# Reading mutations in a nanobody against a bacterial SUI1

The target is a putative bacterial translation initiation factor, SUI1.

Target sequence: MSDDSLVYSTGSGRINQQKEKSITPSDGYARVRRETKGRKGKGVIVISGLGLDNKALKELAKKLKKTCGSGGSVVDETIEVQGDKRDVIQQVLEKAGFKVKFTGG

Starting nanobody (VHH) sequence: QVQLQESGGGLVQPGGSLRLSCAASGSLSGLDAMGWYRQDPGKGRELVALILRGGMELYAGSVKGRFTISRDNAKNTVYLEMSSLKPEDTAVYYCNARLRSRSGILLDFWGQGTQVTVSS

The two are predicted to dock like this:
Amino acid sequence: MSDDSLVYSTGSGRINQQKEKSITPSDGYARVRRETKGRKGKGVIVISGLGLDNKALKELAKKLKKTCGSGGSVVDETIEVQGDKRDVIQQVLEKAGFKVKFTGG
Amino acid sequence: QVQLQESGGGLVQPGGSLRLSCAASGSLSGLDAMGWYRQDPGKGRELVALILRGGMELYAGSVKGRFTISRDNAKNTVYLEMSSLKPEDTAVYYCNARLRSRSGILLDFWGQGTQVTVSS
Repeated sequence: MSDDSLVYSTGSGRINQQKEKSITPSDGYARVRRETKGRKGKGVIVISGLGLDNKALKELAKKLKKTCGSGGSVVDETIEVQGDKRDVIQQVLEKAGFKVKFTGG
Repeated sequence: QVQLQESGGGLVQPGGSLRLSCAASGSLSGLDAMGWYRQDPGKGRELVALILRGGMELYAGSVKGRFTISRDNAKNTVYLEMSSLKPEDTAVYYCNARLRSRSGILLDFWGQGTQVTVSS
């Protein structure tokens, strides 16, 4: 019984990875914030805490950009979507199964 | 613990079709995503298709329109229906499940892989 009580490692597979880059641990929330920089621009919505690898983030970003009708990109472990369509982004993320927390302004 | 068991791989001619299955056993509490990656010799694993907890489907551009991921709503099983197969689709296909522990830590589980070979 217990061969896996002897096993090393259910938690070790992902938590304490390499030195370079790892997926940031997540409390189950996608974090969405608005970042404004230009005087007339609507700024950028930054989405973090998704817990997806870079390739999955790129595909999710494609869906977000299409739904918002705007540009955007994957930067590190975040998705940036141009504009201010926070509510549309929330709906997409909730359909994907994320709980959404707004942070910042 | 989650164990993933793939089936359905094999040899097929160009233009053909295959259906891969991945059955998960164990608790999928906290499931965020389940789906398929593939690995060409000499490369890292590449996303093929992923179905997210809420049902959203993600596809790599190279397979969009030819492959369809689906999930059996009762069985913790995902399928990859592959059509219009090309030699470039030859790879080992790995099932993947991503779960979130009760403390929020992300856990990846992988199957052993199933070979798909597209050759005339």

Residues are numbered sequentially along each chain, without an antibody numbering scheme.

The site combines helices and loops. In the binder's CDR2, L52, M56 and L58 cover a helical surface that includes target E59, L60, K63, V92 and A96, while G54 makes a backbone hydrogen bond with target A96. Framework L47 lies against target K55 and E59. Target D53 accepts a hydrogen bond from binder Y37 and forms a salt bridge with R98 of CDR3.

All structures here are computed, and every outcome comes from comparing predicted interfaces, with nothing measured. Each trial mutates the baseline, the best design up to that point.

## Trial 1: I105->V

Shortening I105 to valine in CDR3 is predicted to be neutral, so the baseline stays. Isoleucine has no consistent contact, and valine only grazes target I23 in a shifted pose.

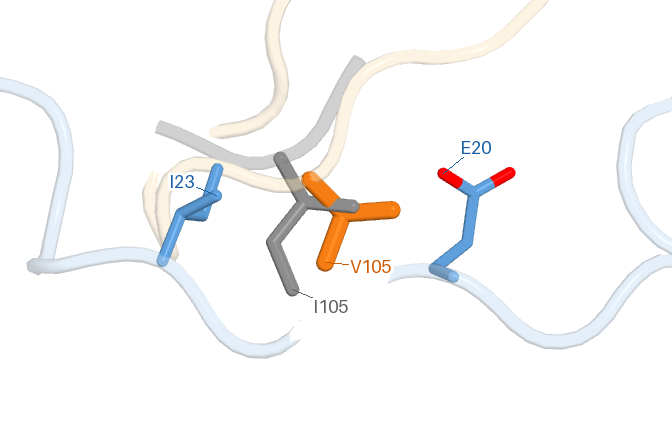
I105->V near target E20 and I23, with the old side chain gray, the new one orange and target residues blue. Here and below, any dashes link polar atoms that lie close in one sampled model; the description keeps to bonds found in a majority of the models.

## Trial 2: D108->R

D108->R reverses a CDR3 charge with no predicted gain or loss, and is not kept. Aspartate makes no lasting contact. As the binder repositions, arginine brushes target Q18 and D53 without forming a salt bridge.

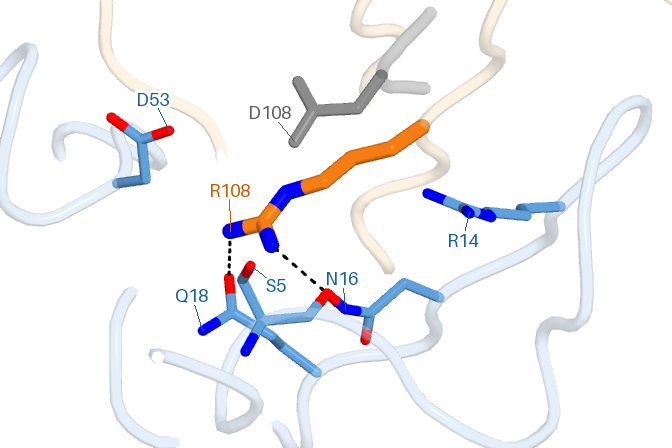
D108->R with target R14, N16, Q18 and D53.

## Trial 3: L106->D

L106->D, in CDR3, scores level with the baseline and is set aside. Leucine rests against target I23 and G51, whereas aspartate only skims S22 and G51 in an altered pose. The leucine's packing appears dispensable.

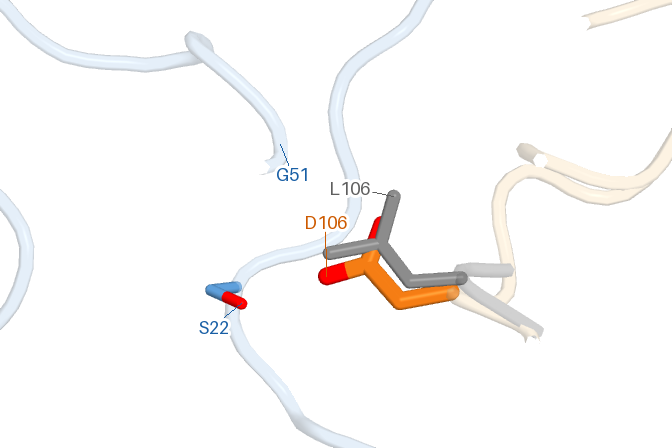
L106->D beside target S22 and G51.

## Trial 4: G104->Y

G104->Y, in CDR3, is predicted to be strongly beneficial and becomes the baseline. Glycine lightly touches target P25 and S26, and tyrosine just reaches P25. The pose changes, and binder L106 loses its packing against target G51. These contacts do not explain the gain, though replacing flexible glycine may restrain the loop.

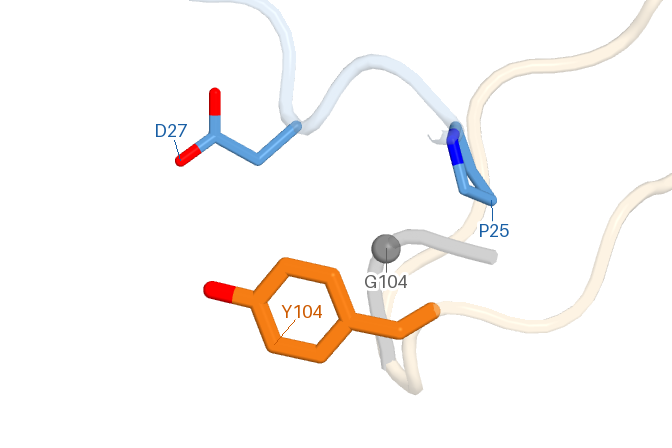
G104->Y near target P25 and D27.

## Trial 5: L50->V

With L50->V in CDR2, the design is expected to be a much weaker binder and is dropped. Leucine only grazes target A56, yet the valine variant cannot be placed reliably. The shorter, beta-branched side chain may support the binding face less well.

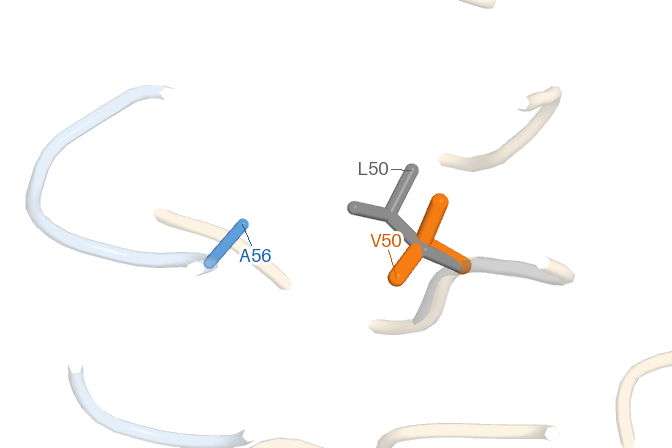
L50->V near target A56.

## Trial 6: R53->S

R53->S, in CDR2, brings a predicted loss and is discarded. Both side chains make only slight contact with target A96 and G97. The pose moves and CDR3 gains packing against target E20, S26 and G51, so the contacts leave the loss unexplained.

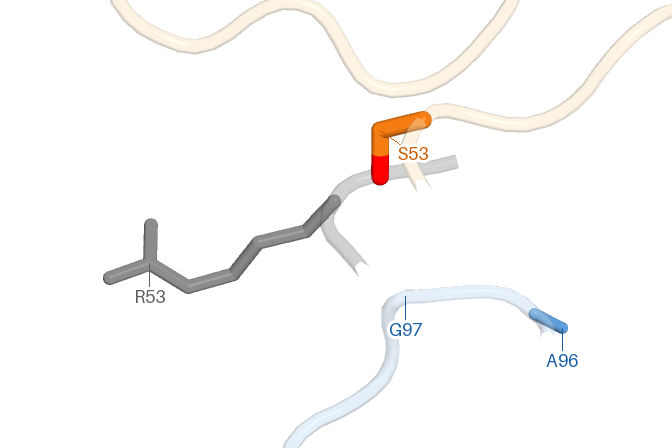
R53->S beside target A96 and G97.

## Trial 7: L58->I

L58->I, in CDR2, is predicted to be strongly deleterious, leaving the baseline in place. Leucine nestles against target E59, L60 and K63, but isoleucine yields no dependable model of the complex. The two are equal in size, which suggests that this helical surface is sensitive to where a side chain branches.

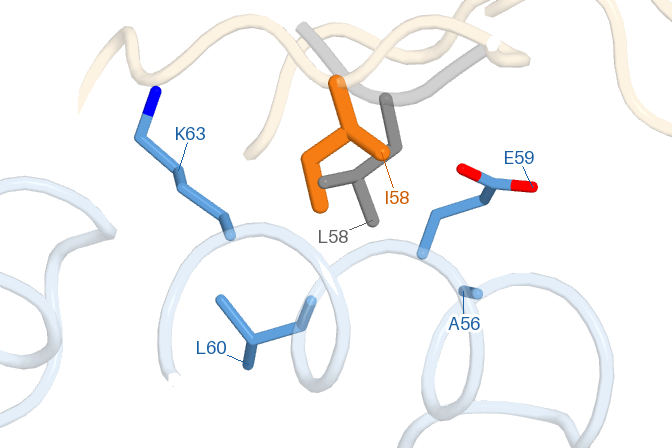
L58->I with target A56, E59, L60 and K63.

## Trial 8: R100->K

R100->K, in CDR3, scores far below the baseline and is not retained. Arginine lies against target D27 and G28, while lysine leaves the binder's placement uncertain. Charge is conserved, so arginine's broad, flat end may be what counts.

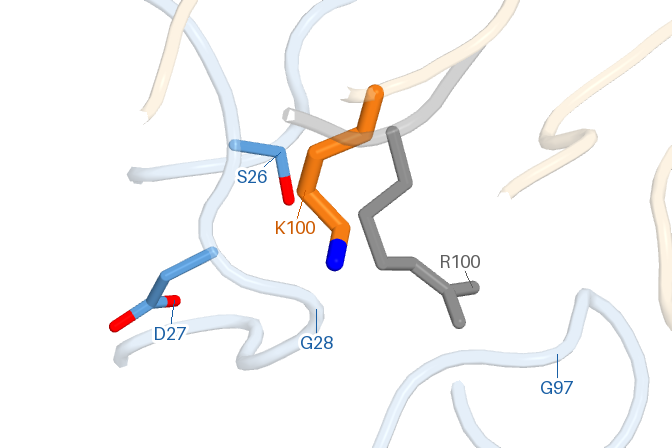
R100->K with target S26, D27, G28 and G97.

## Trial 9: G55->L

G55->L, in CDR2, gives a large predicted loss and is rejected. Either residue just touches target K95. In the new pose, binder R100 and L106 gain packing against target S26 and I23, respectively. The cost may lie in the backbone, since glycine permits turns that leucine strains.

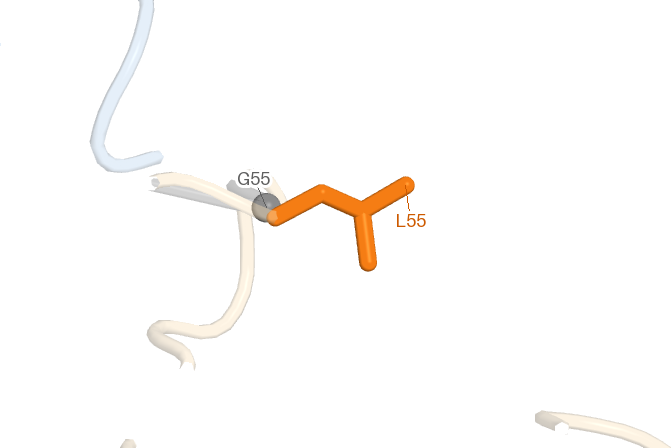
G55->L, with no target residue close enough to be drawn.

## Trial 10: D108->E

Lengthening D108 to glutamate is predicted to be deleterious, so aspartate stays. Where aspartate has no regular partner, glutamate brushes target I15, N16 and Q17. The binder shifts, with R100 meeting target S26 and L106 meeting target I23. Nothing here clearly explains why glutamate is costly when arginine was neutral on the earlier baseline.

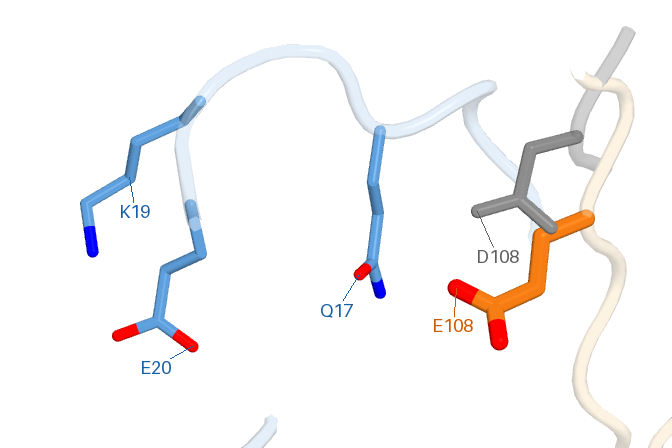
D108->E near target Q17, K19 and E20.

## Trial 11: F109->L

F109->L, in CDR3, makes little predicted difference and is not adopted. Neither residue holds a contact with the target, although an adjusted pose brings binder L106 against target P25. The aromatic ring seems unnecessary here.

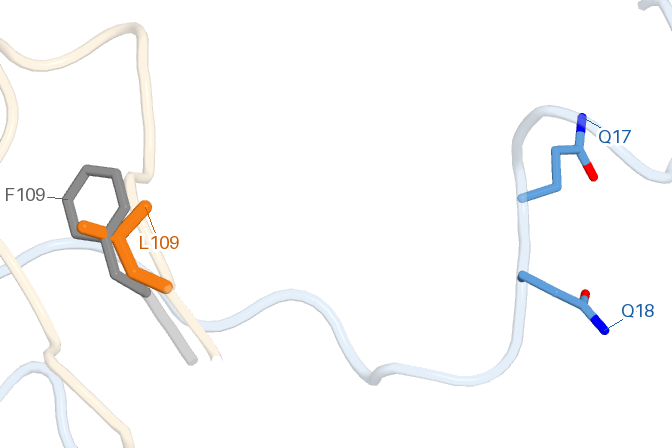
F109->L near target Q17 and Q18.

## Trial 12: Y104->N

The Y104->N variant is expected to be a far weaker binder, so tyrosine remains. Tyrosine grazes target P25, and asparagine skims P25, S26 and D27. The pose changes, and binder Y37 loses its packing against target D53. Since both glycine and asparagine fall well short of tyrosine, bulk or aromatic character probably matters more than simply removing glycine.

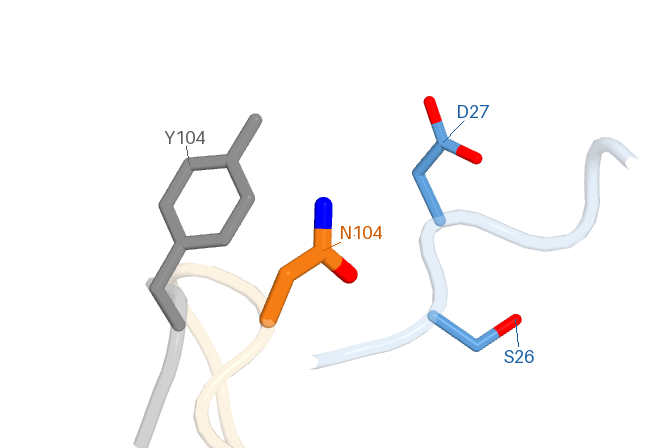
Y104->N beside target S26 and D27.

## Trial 13: L31->I

L31->I, in CDR1, scores above the baseline and replaces it. Neither side chain keeps a contact with the target, so the interface offers no direct explanation. The pose does move, perhaps because beta branching changes how CDR1 sits.

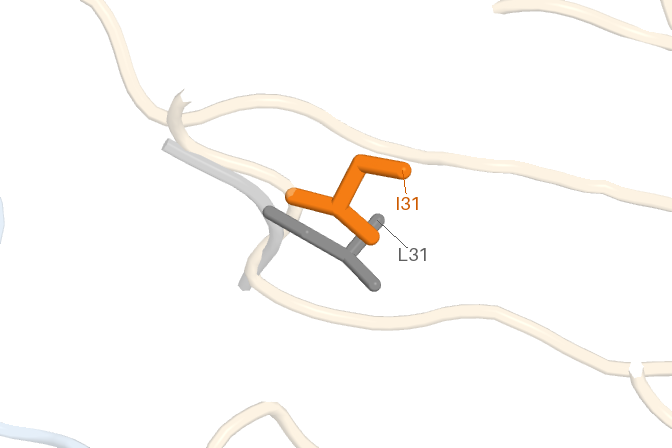
L31->I, with no target residue near enough to be shown.

## Trial 14: G54->L

G54->L, in CDR2, is predicted to be highly deleterious and is not carried forward. Glycine's backbone hydrogen bond with target A96 disappears. Leucine instead leans on target G97 in a displaced pose, and binder R53 gains a hydrogen bond to that residue's backbone. The original close approach probably needs glycine's small size or backbone freedom.

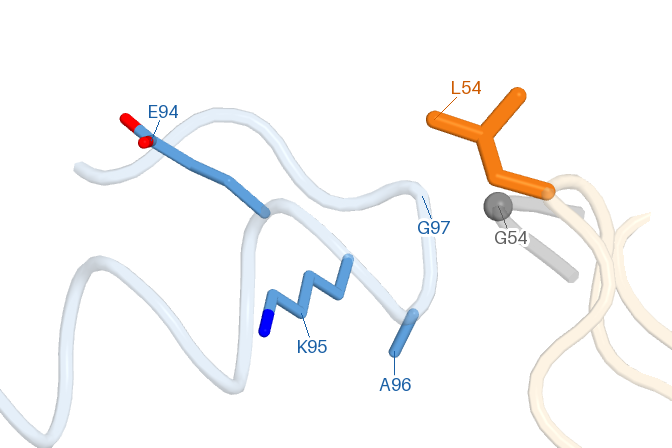
G54->L with target E94, K95, A96 and G97.

## Trial 15: Y59->G

Removing the side chain with Y59->G in CDR2 is predicted to be neutral, and the baseline is unchanged. Both residues make only marginal contact with target E59, while binder L58 adds packing against target A56. The ring apparently contributes little.

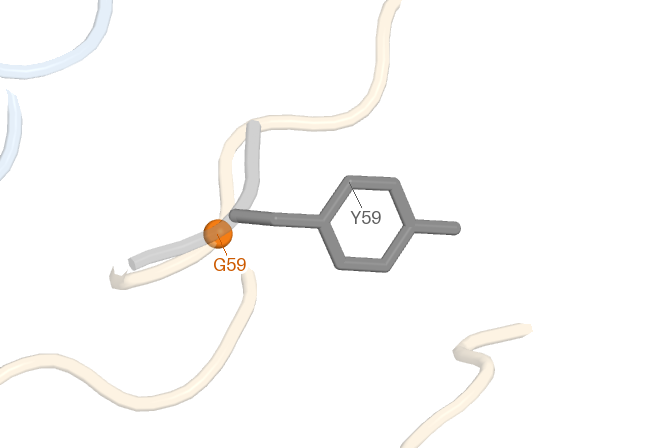
Y59->G, with no target residue close enough to appear.

## Trial 16: D32->I

D32->I, in CDR1, produces a predicted gain and becomes the baseline. Aspartate only brushes target S26, whereas isoleucine settles against target G51, L52 and F98. This nonpolar patch plausibly suits a hydrocarbon side chain better than a charge that is costly to bury.

The pose adjusts too. Binder R98 and Y104 gain packing against target G51 and S26, respectively, and R100 trades its contact with target D27 for a hydrogen bond to the G49 backbone. Binder R53 loses a backbone hydrogen bond with target A96, and M56 loses its packing against target K95.

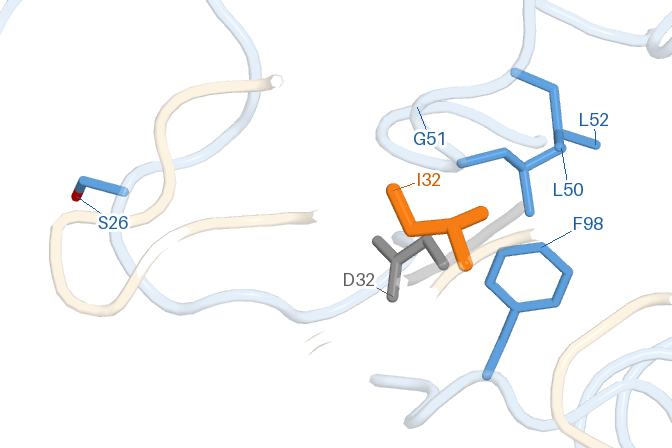
D32->I with target S26, L50, G51, L52 and F98.

## Trial 17: I105->T

I105->T scores about the same as the baseline and is not kept. A slight contact with target S5 gives way to one with S22 as the binder moves. Like valine earlier, threonine suggests that little depends on this side chain.

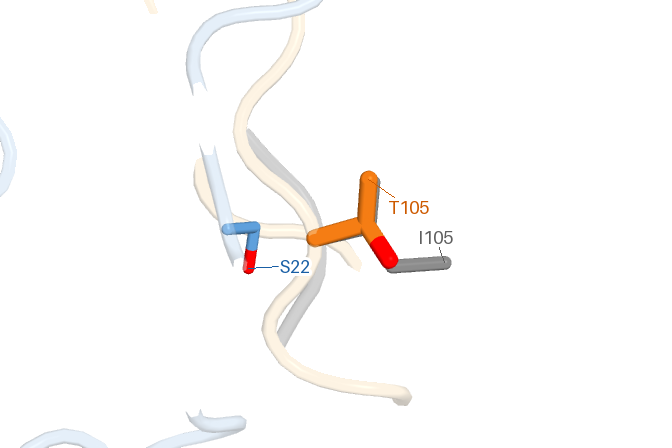
I105->T near target S22.

## Trial 18: R100->Y

R100->Y is predicted to be neutral, so arginine stays. The hydrogen bond to the backbone of target G49 is lost, and tyrosine lightly touches target G28, G49 and G51 in a shifted pose. Neither that bond nor the charge appears essential. Tyrosine shares a flat group with arginine, which lysine lacks, although lysine was tried on an earlier baseline.

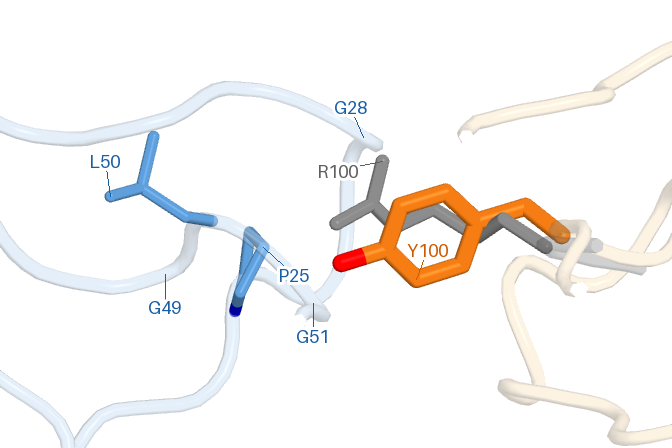
R100->Y with target P25, G28, G49, L50 and G51.

## The final design

The best design carries L31->I, D32->I and G104->Y. It scores far above the start, and its interface is predicted with confidence.

Final sequence: QVQLQESGGGLVQPGGSLRLSCAASGSLSGIIAMGWYRQDPGKGRELVALILRGGMELYAGSVKGRFTISRDNAKNTVYLEMSSLKPEDTAVYYCNARLRSRSYILLDFWGQGTQVTVSS

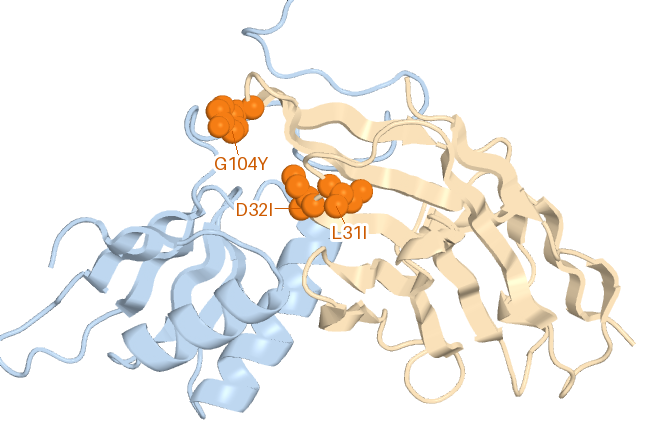
The whole final complex, with the target pale blue, the binder pale orange and side chains that differ from the start as orange spheres.

## What this target wants from a binder

On the helices, the predictions favor nonpolar side chains of the right shape. Binder L58 fits target E59, L60 and K63, with M56 and L52 extending the cover to target A96. Glycine is favored at binder position 54, whose backbone bonds to target A96, and at neighboring 55.

On the loops, they favor a hydrophobic residue at binder position 32, against target G51, L52 and F98. Tyrosine is preferred at 104, where it ends up along target S26, D27 and G28, and position 100 accepts arginine or tyrosine. Binder Y37 hydrogen-bonds to target D53, and R98 to the backbone of target G51, though neither was mutated. Isoleucine at binder position 31 appears to help indirectly, while 59, 105, 106 and 109 tolerate the substitutions tried.

The predictions disfavor leucine at binder positions 54 and 55, beta-branched replacements for L50 and L58, serine at 53, lysine at 100, glycine or asparagine at 104, and glutamate at 108. Several of these changes look conservative, so chemical similarity alone is a poor guide at this site.